Minibinder mutations at a Tox-REase-5 surface

This site asked a small helical protein to satisfy different kinds of chemistry at once. Its loops and helices presented aliphatic and aromatic side chains, which favor burial, alongside charged groups and backbone atoms, which need polar partners once water is displaced. The target was a Tox-REase-5 domain-containing protein from Burkholderiales, possibly a single domain of it.

Target sequence: MRTKDDAQAASRPVVDSQESCKPCPPATSGTKVRNNHGVNWPAYEYQARVTGFAFDTEACRWSDEWKWLANDYDGFRPGECLLQEAKGNYDQFLDGSIPRAQDFFQGWAPMIESAINRSKVVNDNPPTRLRYYFQGRLTYKKMARHLRFLRIESEYFP

The starting minibinder, 72 residues long: GPSKGEEYEFIALQIIKGLQELSKEGVSPDDLTDEHLEQIAEVLRRRSPLSKEEAVKKVRKHIDKVVEVLKQ

Co-folded model of the target and the binder:
Amino acid sequence: MRTKDDAQAASRPVVDSQESCKPCPPATSGTKVRNNHGVNWPAYEYQARVTGFAFDTEACRWSDEWKWLANDYDGFRPGECLLQEAKGNYDQFLDGSIPRAQDFFQGWAPMIESAINRSKVVNDNPPTRLRYYFQGRLTYKKMARHLRFLRIESEYFP
Amino acid sequence: GPSKGEEYEFIALQIIKGLQELSKEGVSPDDLTDEHLEQIAEVLRRRSPLSKEEAVKKVRKHIDKVVEVLKQ
Repeated sequence: MRTKDDAQAASRPVVDSQESCKPCPPATSGTKVRNNHGVNWPAYEYQARVTGFAFDTEACRWSDEWKWLANDYDGFRPGECLLQEAKGNYDQFLDGSIPRAQDFFQGWAPMIESAINRSKVVNDNPPTRLRYYFQGRLTYKKMARHLRFLRIESEYFP
Repeated sequence: GPSKGEEYEFIALQIIKGLQELSKEGVSPDDLTDEHLEQIAEVLRRRSPLSKEEAVKKVRKHIDKVVEVLKQ
């Protein structure tokens, strides 16, 4: 027979059903970092619009990002335990406007590979969430099925 | 953010746009002058924080590859 002391384990159903009471691993062990970036100003401006993180594309050419478990994420919302990845507009490579688009842009497979790697880290660390934001509607449609398979949230956010 | 390696894709896109504008003026990609490369570099500068010198350098670095691919 179990005593009241054992009932502590049984007192649950509680059930602590509230994920908001759990630690948020990227808040606990992640940190903001300032990364230098290349020449793709529209992509970094989009990233900053999605994340609200500071950036400078003129003088110092940097963006603030969130580093956690060896990955840099574009942003992080601690109140939602949500890591963010912002993908600018790649629709020009999909809509027929660029001759030989597939010979100039080889980034689809690397983008999927990155998502796979991030999915493993995120899904191993609940209640952490990850959402991809796509500026381009065709880009979003191309990627959404892959991300859904990986249990990563995504949205079209022009 | 952009993936690693995406710099080439972004620059190639701006070069293609510049070549398309020059084509409307009757300029062949086989007959590009330094002035034409500067015009292409200005298309790139509208979308990036590069100086004129940096943009021309990026265009020169990649223009031959872009033209080669377009001719395939």

All structures and outcomes were computed, with each verdict set by a prediction model's interface score rather than an assay. Every mutation was made in the binder, on the current lead, which at first was the starting design.

The first design combined P2F with I16D and was far inferior by the score. Binder P2, in the N-terminal loop, had rested against target N40, A43 and Y44, while I16 in binder helix 1 had covered target I98 and F104. The variant could not be placed reliably. Crowding by the new ring or a charge against a hydrophobic patch might have been responsible, but the effects were not separated.

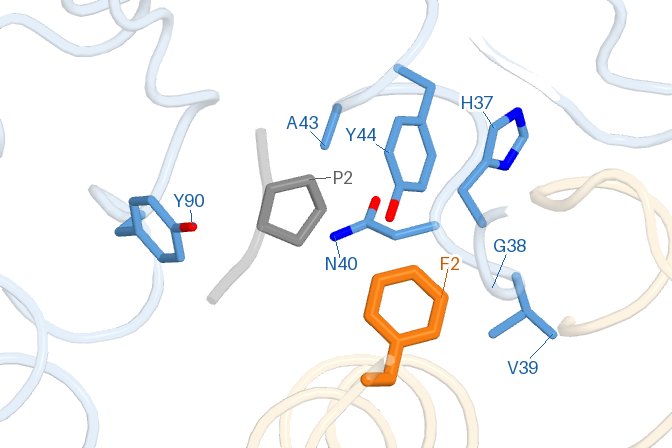
P2F laid onto the earlier design's pose, with the old side chain gray, the new one orange and target residues, including N40, A43 and Y44, blue. Here and below, any dashes link polar atoms that lie close in one sampled model; only those that persist from model to model count as bonds in the text.

S48M was predicted to destabilize the complex greatly. The serine, in the loop between binder helices 2 and 3, had sat against target V39. No dependable binding mode emerged with methionine, whose longer side chain may not have fitted so close to the target.

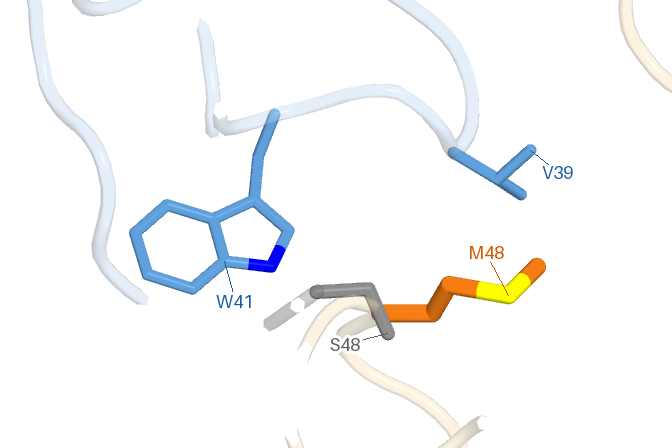
S48M beside target V39 and W41.

Y8E, in helix 1, was expected to hurt. The tyrosine had only grazed target F104, and the variant's placement was uncertain, so direct contacts did little to explain the result.

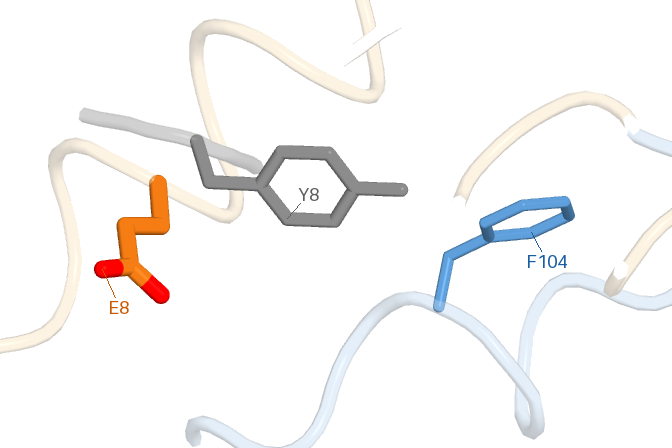
Y8E with target F104.

P49V left the score essentially unchanged. In the binder loop, proline had packed against target W41 and R61, with a backbone hydrogen bond to the arginine. Valine lay against target G38 and W41 instead, and binder Q72 lost its hydrogen bond to target R100. Another compact nonpolar residue apparently served about as well, but the current lead kept proline.

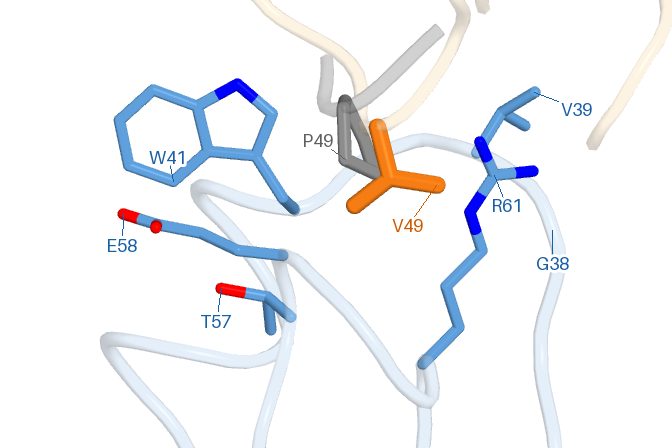
P49V among target G38, W41 and R61.

At the next loop position, L50W was expected to hurt badly. Leucine had contacted target V39, and the tryptophan variant had no trustworthy bound structure. The indole may have been too large for that space.

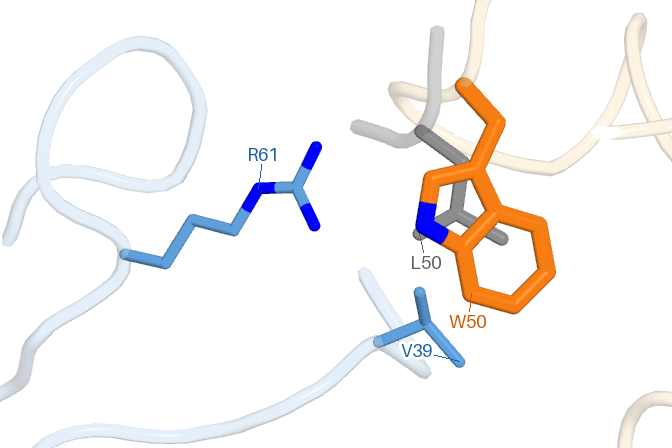
L50W with target V39 and R61.

The G1Y design was inferior by the score. The binder's terminal glycine had used its backbone to hydrogen bond with target Q47, D74 and K87 and the backbone of target A86. The variant's position was unresolved, but a bulky ring could plausibly have kept the terminus out of this polar site.

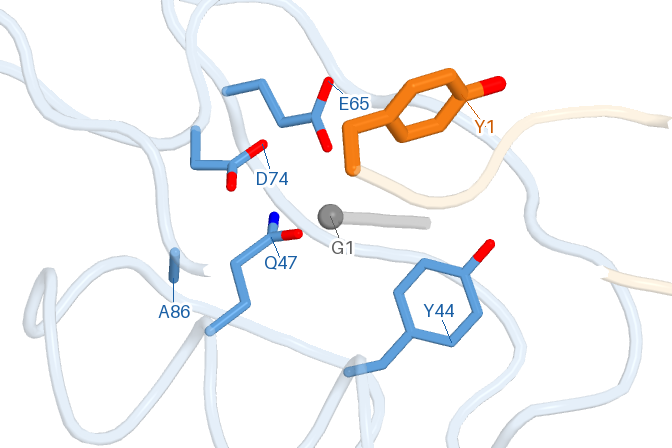
G1Y near target Q47, E65, D74 and A86.

Y8T was predicted to destabilize the complex. It gave no reliable arrangement to compare with the tyrosine's marginal contact with target F104. Since both a charged and a neutral replacement fared poorly, the ring may have supported the binder's own fold.

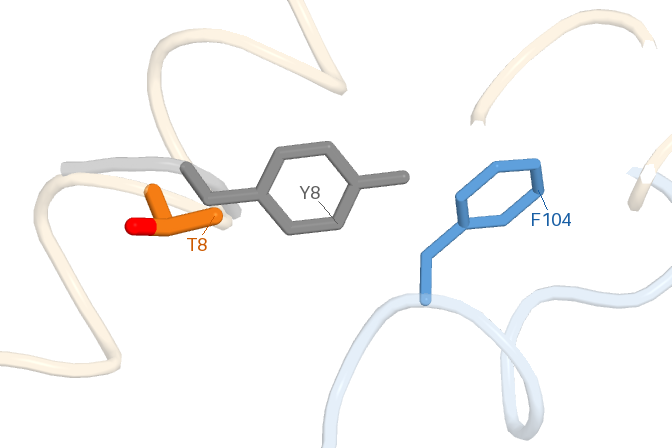
Y8T with target F104.

S48Y came out inferior by the score. The serine's contact with target V39 gave way to an uncertain placement. Together with the methionine result, this suggested that the binder loop had little room here for a large side chain.

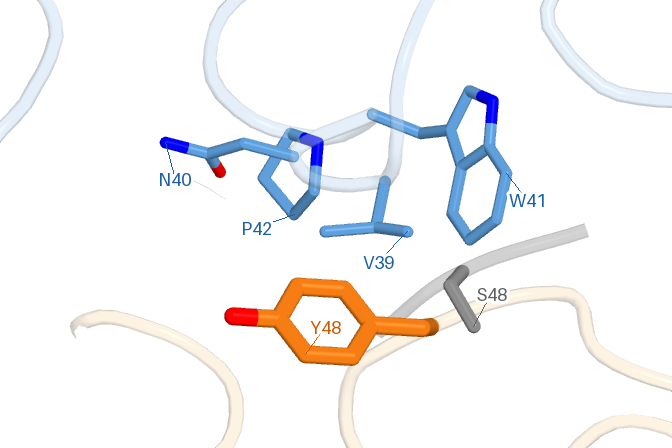
S48Y beside target V39, N40, W41 and P42.

Y8M and I11F together were predicted to destabilize the complex severely. In binder helix 1, I11 had packed against target V39, while Y8 had skimmed target F104. The pair could not be docked with confidence. Losing the tyrosine, crowding the target valine, or both could have accounted for the drop.

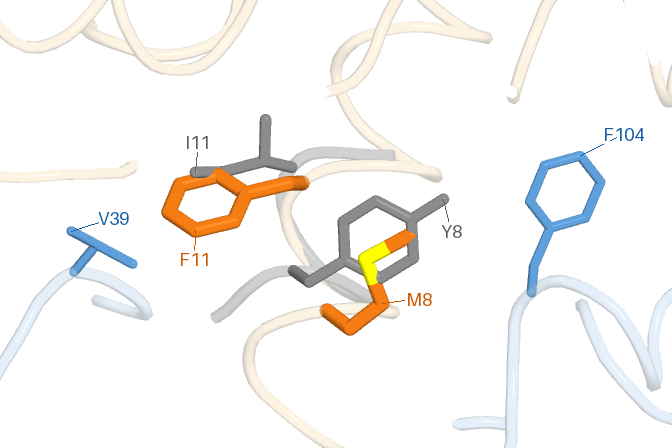
Y8M and I11F with target V39 and F104.

K58I, in helix 3, was far superior by the score and became the current lead. Lysine and isoleucine alike hardly reached target V39, so direct contact did not explain the gain. Elsewhere, binder E6 gained a salt bridge to target K87, and binder E7 shifted its packing from target V39 to G38. The backbone of binder G1 exchanged hydrogen bonds with target A86 and K87 for bonding to target E65. Isoleucine may have improved the binder's internal packing and so adjusted the seating of helix 1.

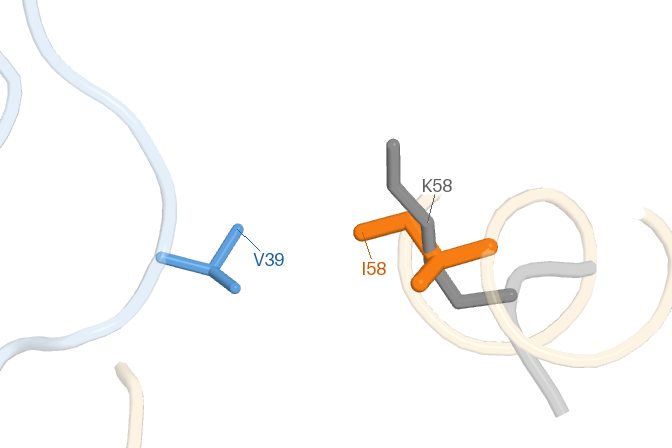
K58I with target V39.

I16L, added on top of K58I, was expected to help and was carried forward. Isoleucine in the current lead had packed only against target F104, whereas leucine also reached target I98, R100 and A101. Binder E9 and K17 gained packing against target Q106 and I98, respectively, and binder Q20 hydrogen bonded to the backbone of target P99, although some other hydrogen bonds were lost. Branching farther from the backbone probably let the side chain fit this target loop better.

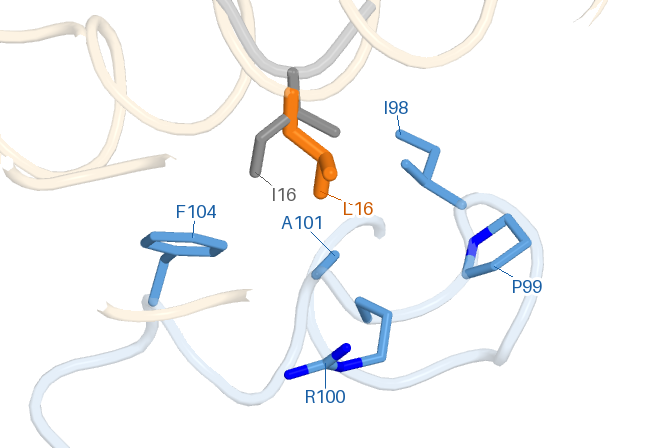
I16L against target I98, P99, R100, A101 and F104.

E6T was predicted to destabilize the complex. The glutamate in binder helix 1 had formed a salt bridge with target K87 and had both packed against and hydrogen bonded to target Y90. Threonine held no persistent contact, and binder E7 lost its grip on target N40. A short, neutral side chain presumably could not replace the carboxylate's reach and charge.

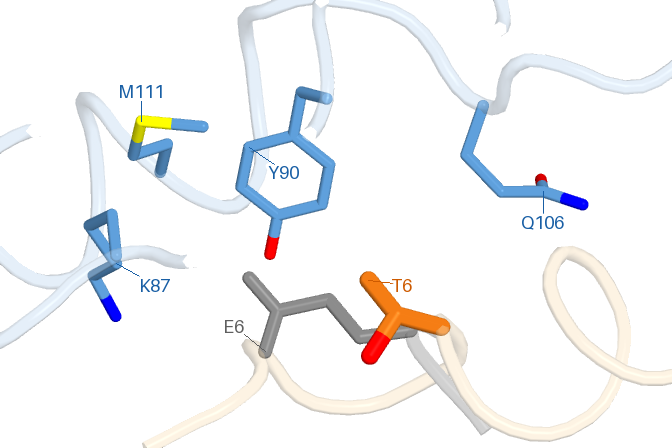
E6T near target K87 and Y90.

The pair E9G and L13F, both in helix 1, was superior by the score and joined the current lead. Glutamate had packed against target F93, F105 and Q106 and hydrogen bonded to the last, while glycine only brushed the nearby aromatic rings. Phenylalanine kept leucine's contacts with target Q92, F93 and I98 and added A101. Binder E6 also gained packing against target F105. Removing a charge from an aromatic patch may have outweighed the lost contacts, but neither mutation could be credited alone.

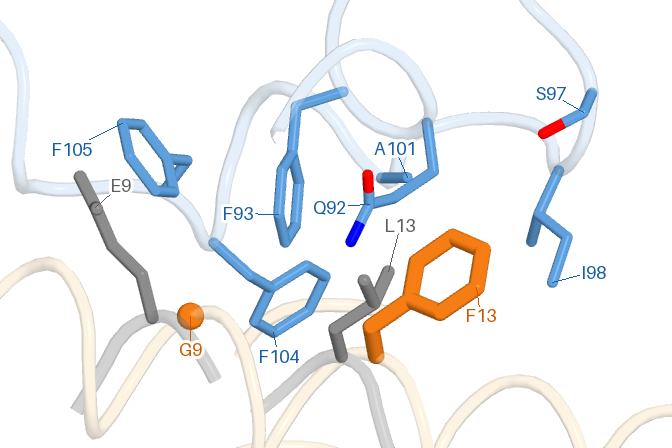
E9G and L13F with target Q92, F93, I98, A101 and F105.

G9M with E54D was expected to hurt. Methionine filled the space beside target Y90, F93, F105 and Q106, while binder E6 lost its contact with target F105. In binder helix 3, shortening E54 to aspartate removed the salt bridge to target R61. Either change could have been costly, and the added packing did not produce a net gain.

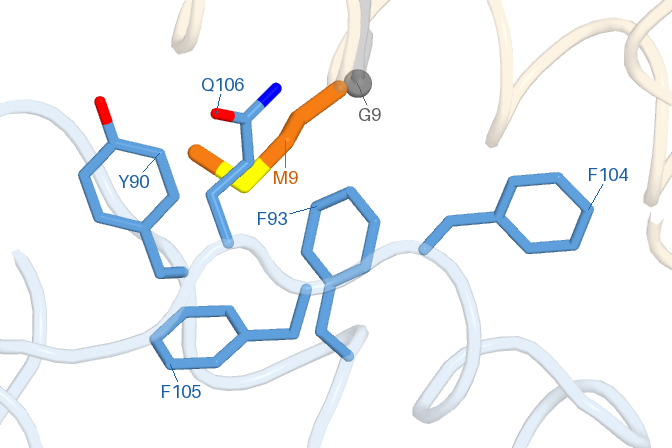
G9M among target Y90, F93, F105 and Q106.

F13S was predicted to make little difference, and phenylalanine stayed. The ring had spanned target Q92, F93, I98 and A101, whereas serine touched target F93 and hydrogen bonded to target Q92. That bond may have offset the lost packing. The ring thus appeared dispensable, which hinted, without proof, that E9G had contributed to the earlier gain.

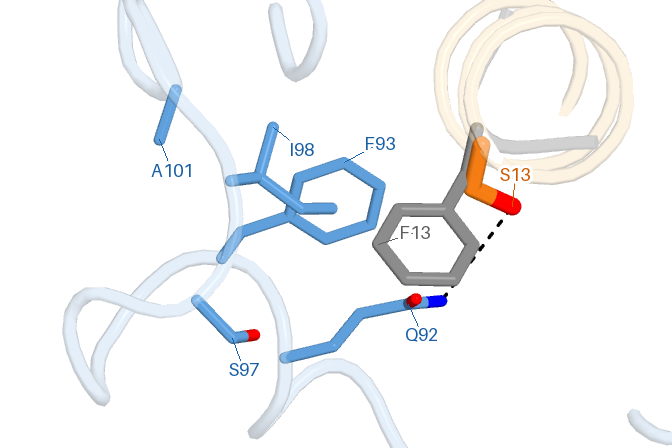
F13S beside target Q92, F93, I98 and A101.

Combining G9F and F13T gave a design far inferior by the score. Where glycine had made little contact, phenylalanine pressed against target Y90, F93, F104, F105, G107 and W108. Threonine scarcely reached target Q92, F93 and I98, and binder E6 and L16 lost contact with target F105 and A101, respectively. Bulk at binder position 9 may have shifted the helix, although threonine, with its branch next to the backbone, could have carried a cost that serine did not.

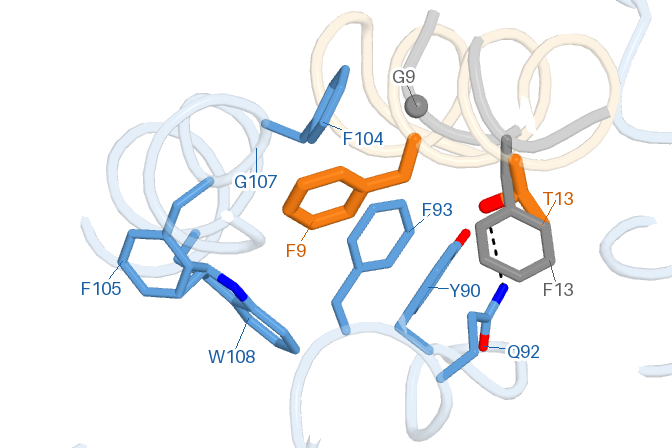
G9F and F13T with target Y90, Q92, F93, F104, F105 and W108.

G5A was neutral by the score and was not retained. Both residues, early in binder helix 1, lay at the fringe of target F105, Q106 and G107, and alanine also approached target P110. There seemed to be room for a methyl group but little for it to gain.

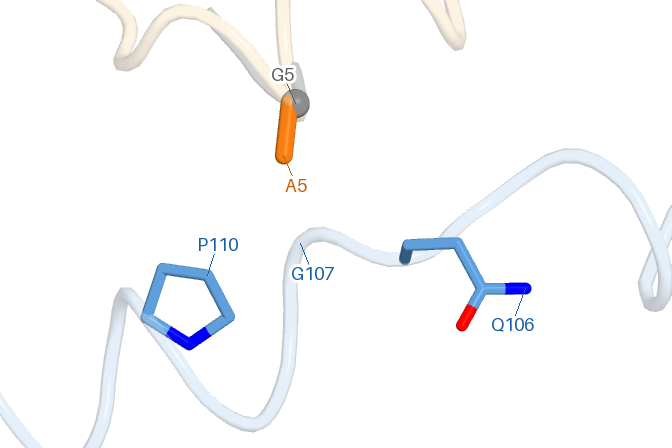
G5A near target Q106, G107 and P110.

E6T with V69Y was predicted to destabilize the complex strongly. Threonine packed against target Y90 and F105 but lacked glutamate's salt bridge to target K87 and hydrogen bond to target Y90. In binder helix 3, tyrosine kept valine's contacts with target R100 and F104, adding packing against the arginine and a hydrogen bond to the backbone of target P99. E6T had been unfavorable alone and probably contributed again, while the effect of V69Y remained unknown.

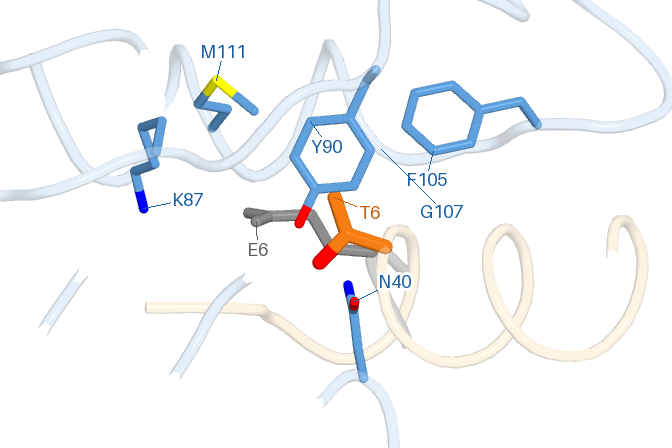
E6T with target K87, Y90 and F105.

The best design overall carried E9G, L13F, I16L and K58I. It was far superior to the start by the score, and its interface was predicted with confidence.

Final sequence: GPSKGEEYGFIAFQILKGLQELSKEGVSPDDLTDEHLEQIAEVLRRRSPLSKEEAVKIVRKHIDKVVEVLKQ

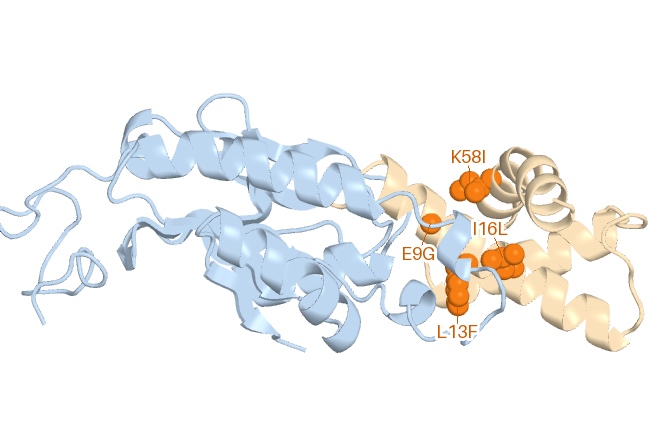
The whole final complex, with the target pale blue, the binder pale orange and side chains that differ from the start as orange spheres.

The predictions favored a binder with polar anchors near its N-terminus. These were glycine at position 1, offering its backbone to target Q47, E65 and D74, and glutamate at position 6, reaching target K87 and Y90. Binder E7 added hydrogen bonds to target V39, N40 and Y44, and binder E54 paired with target R61, though neither was tested alone.

The modelled packing fell into two regions. Binder F10, I11, S48 and L50 surrounded target V39, with a small residue preferred at 48 and leucine over tryptophan at 50, while proline or valine at 49 covered target W41. Binder A12, L16, V66, V69 and L70 gathered around target F104, with leucine preferred to isoleucine at 16. Binder position 13 accepted phenylalanine or serine, and position 5 glycine or alanine. Tyrosine at 8 and isoleucine at 58 were favored despite making little target contact.

The predictions argued against bulk at binder positions 1, 48 and 50, and against giving up the carboxylate at 6. On the weaker evidence of paired mutations, they also favored glycine at 9 and discouraged phenylalanine at 2 or 11 and aspartate at 16.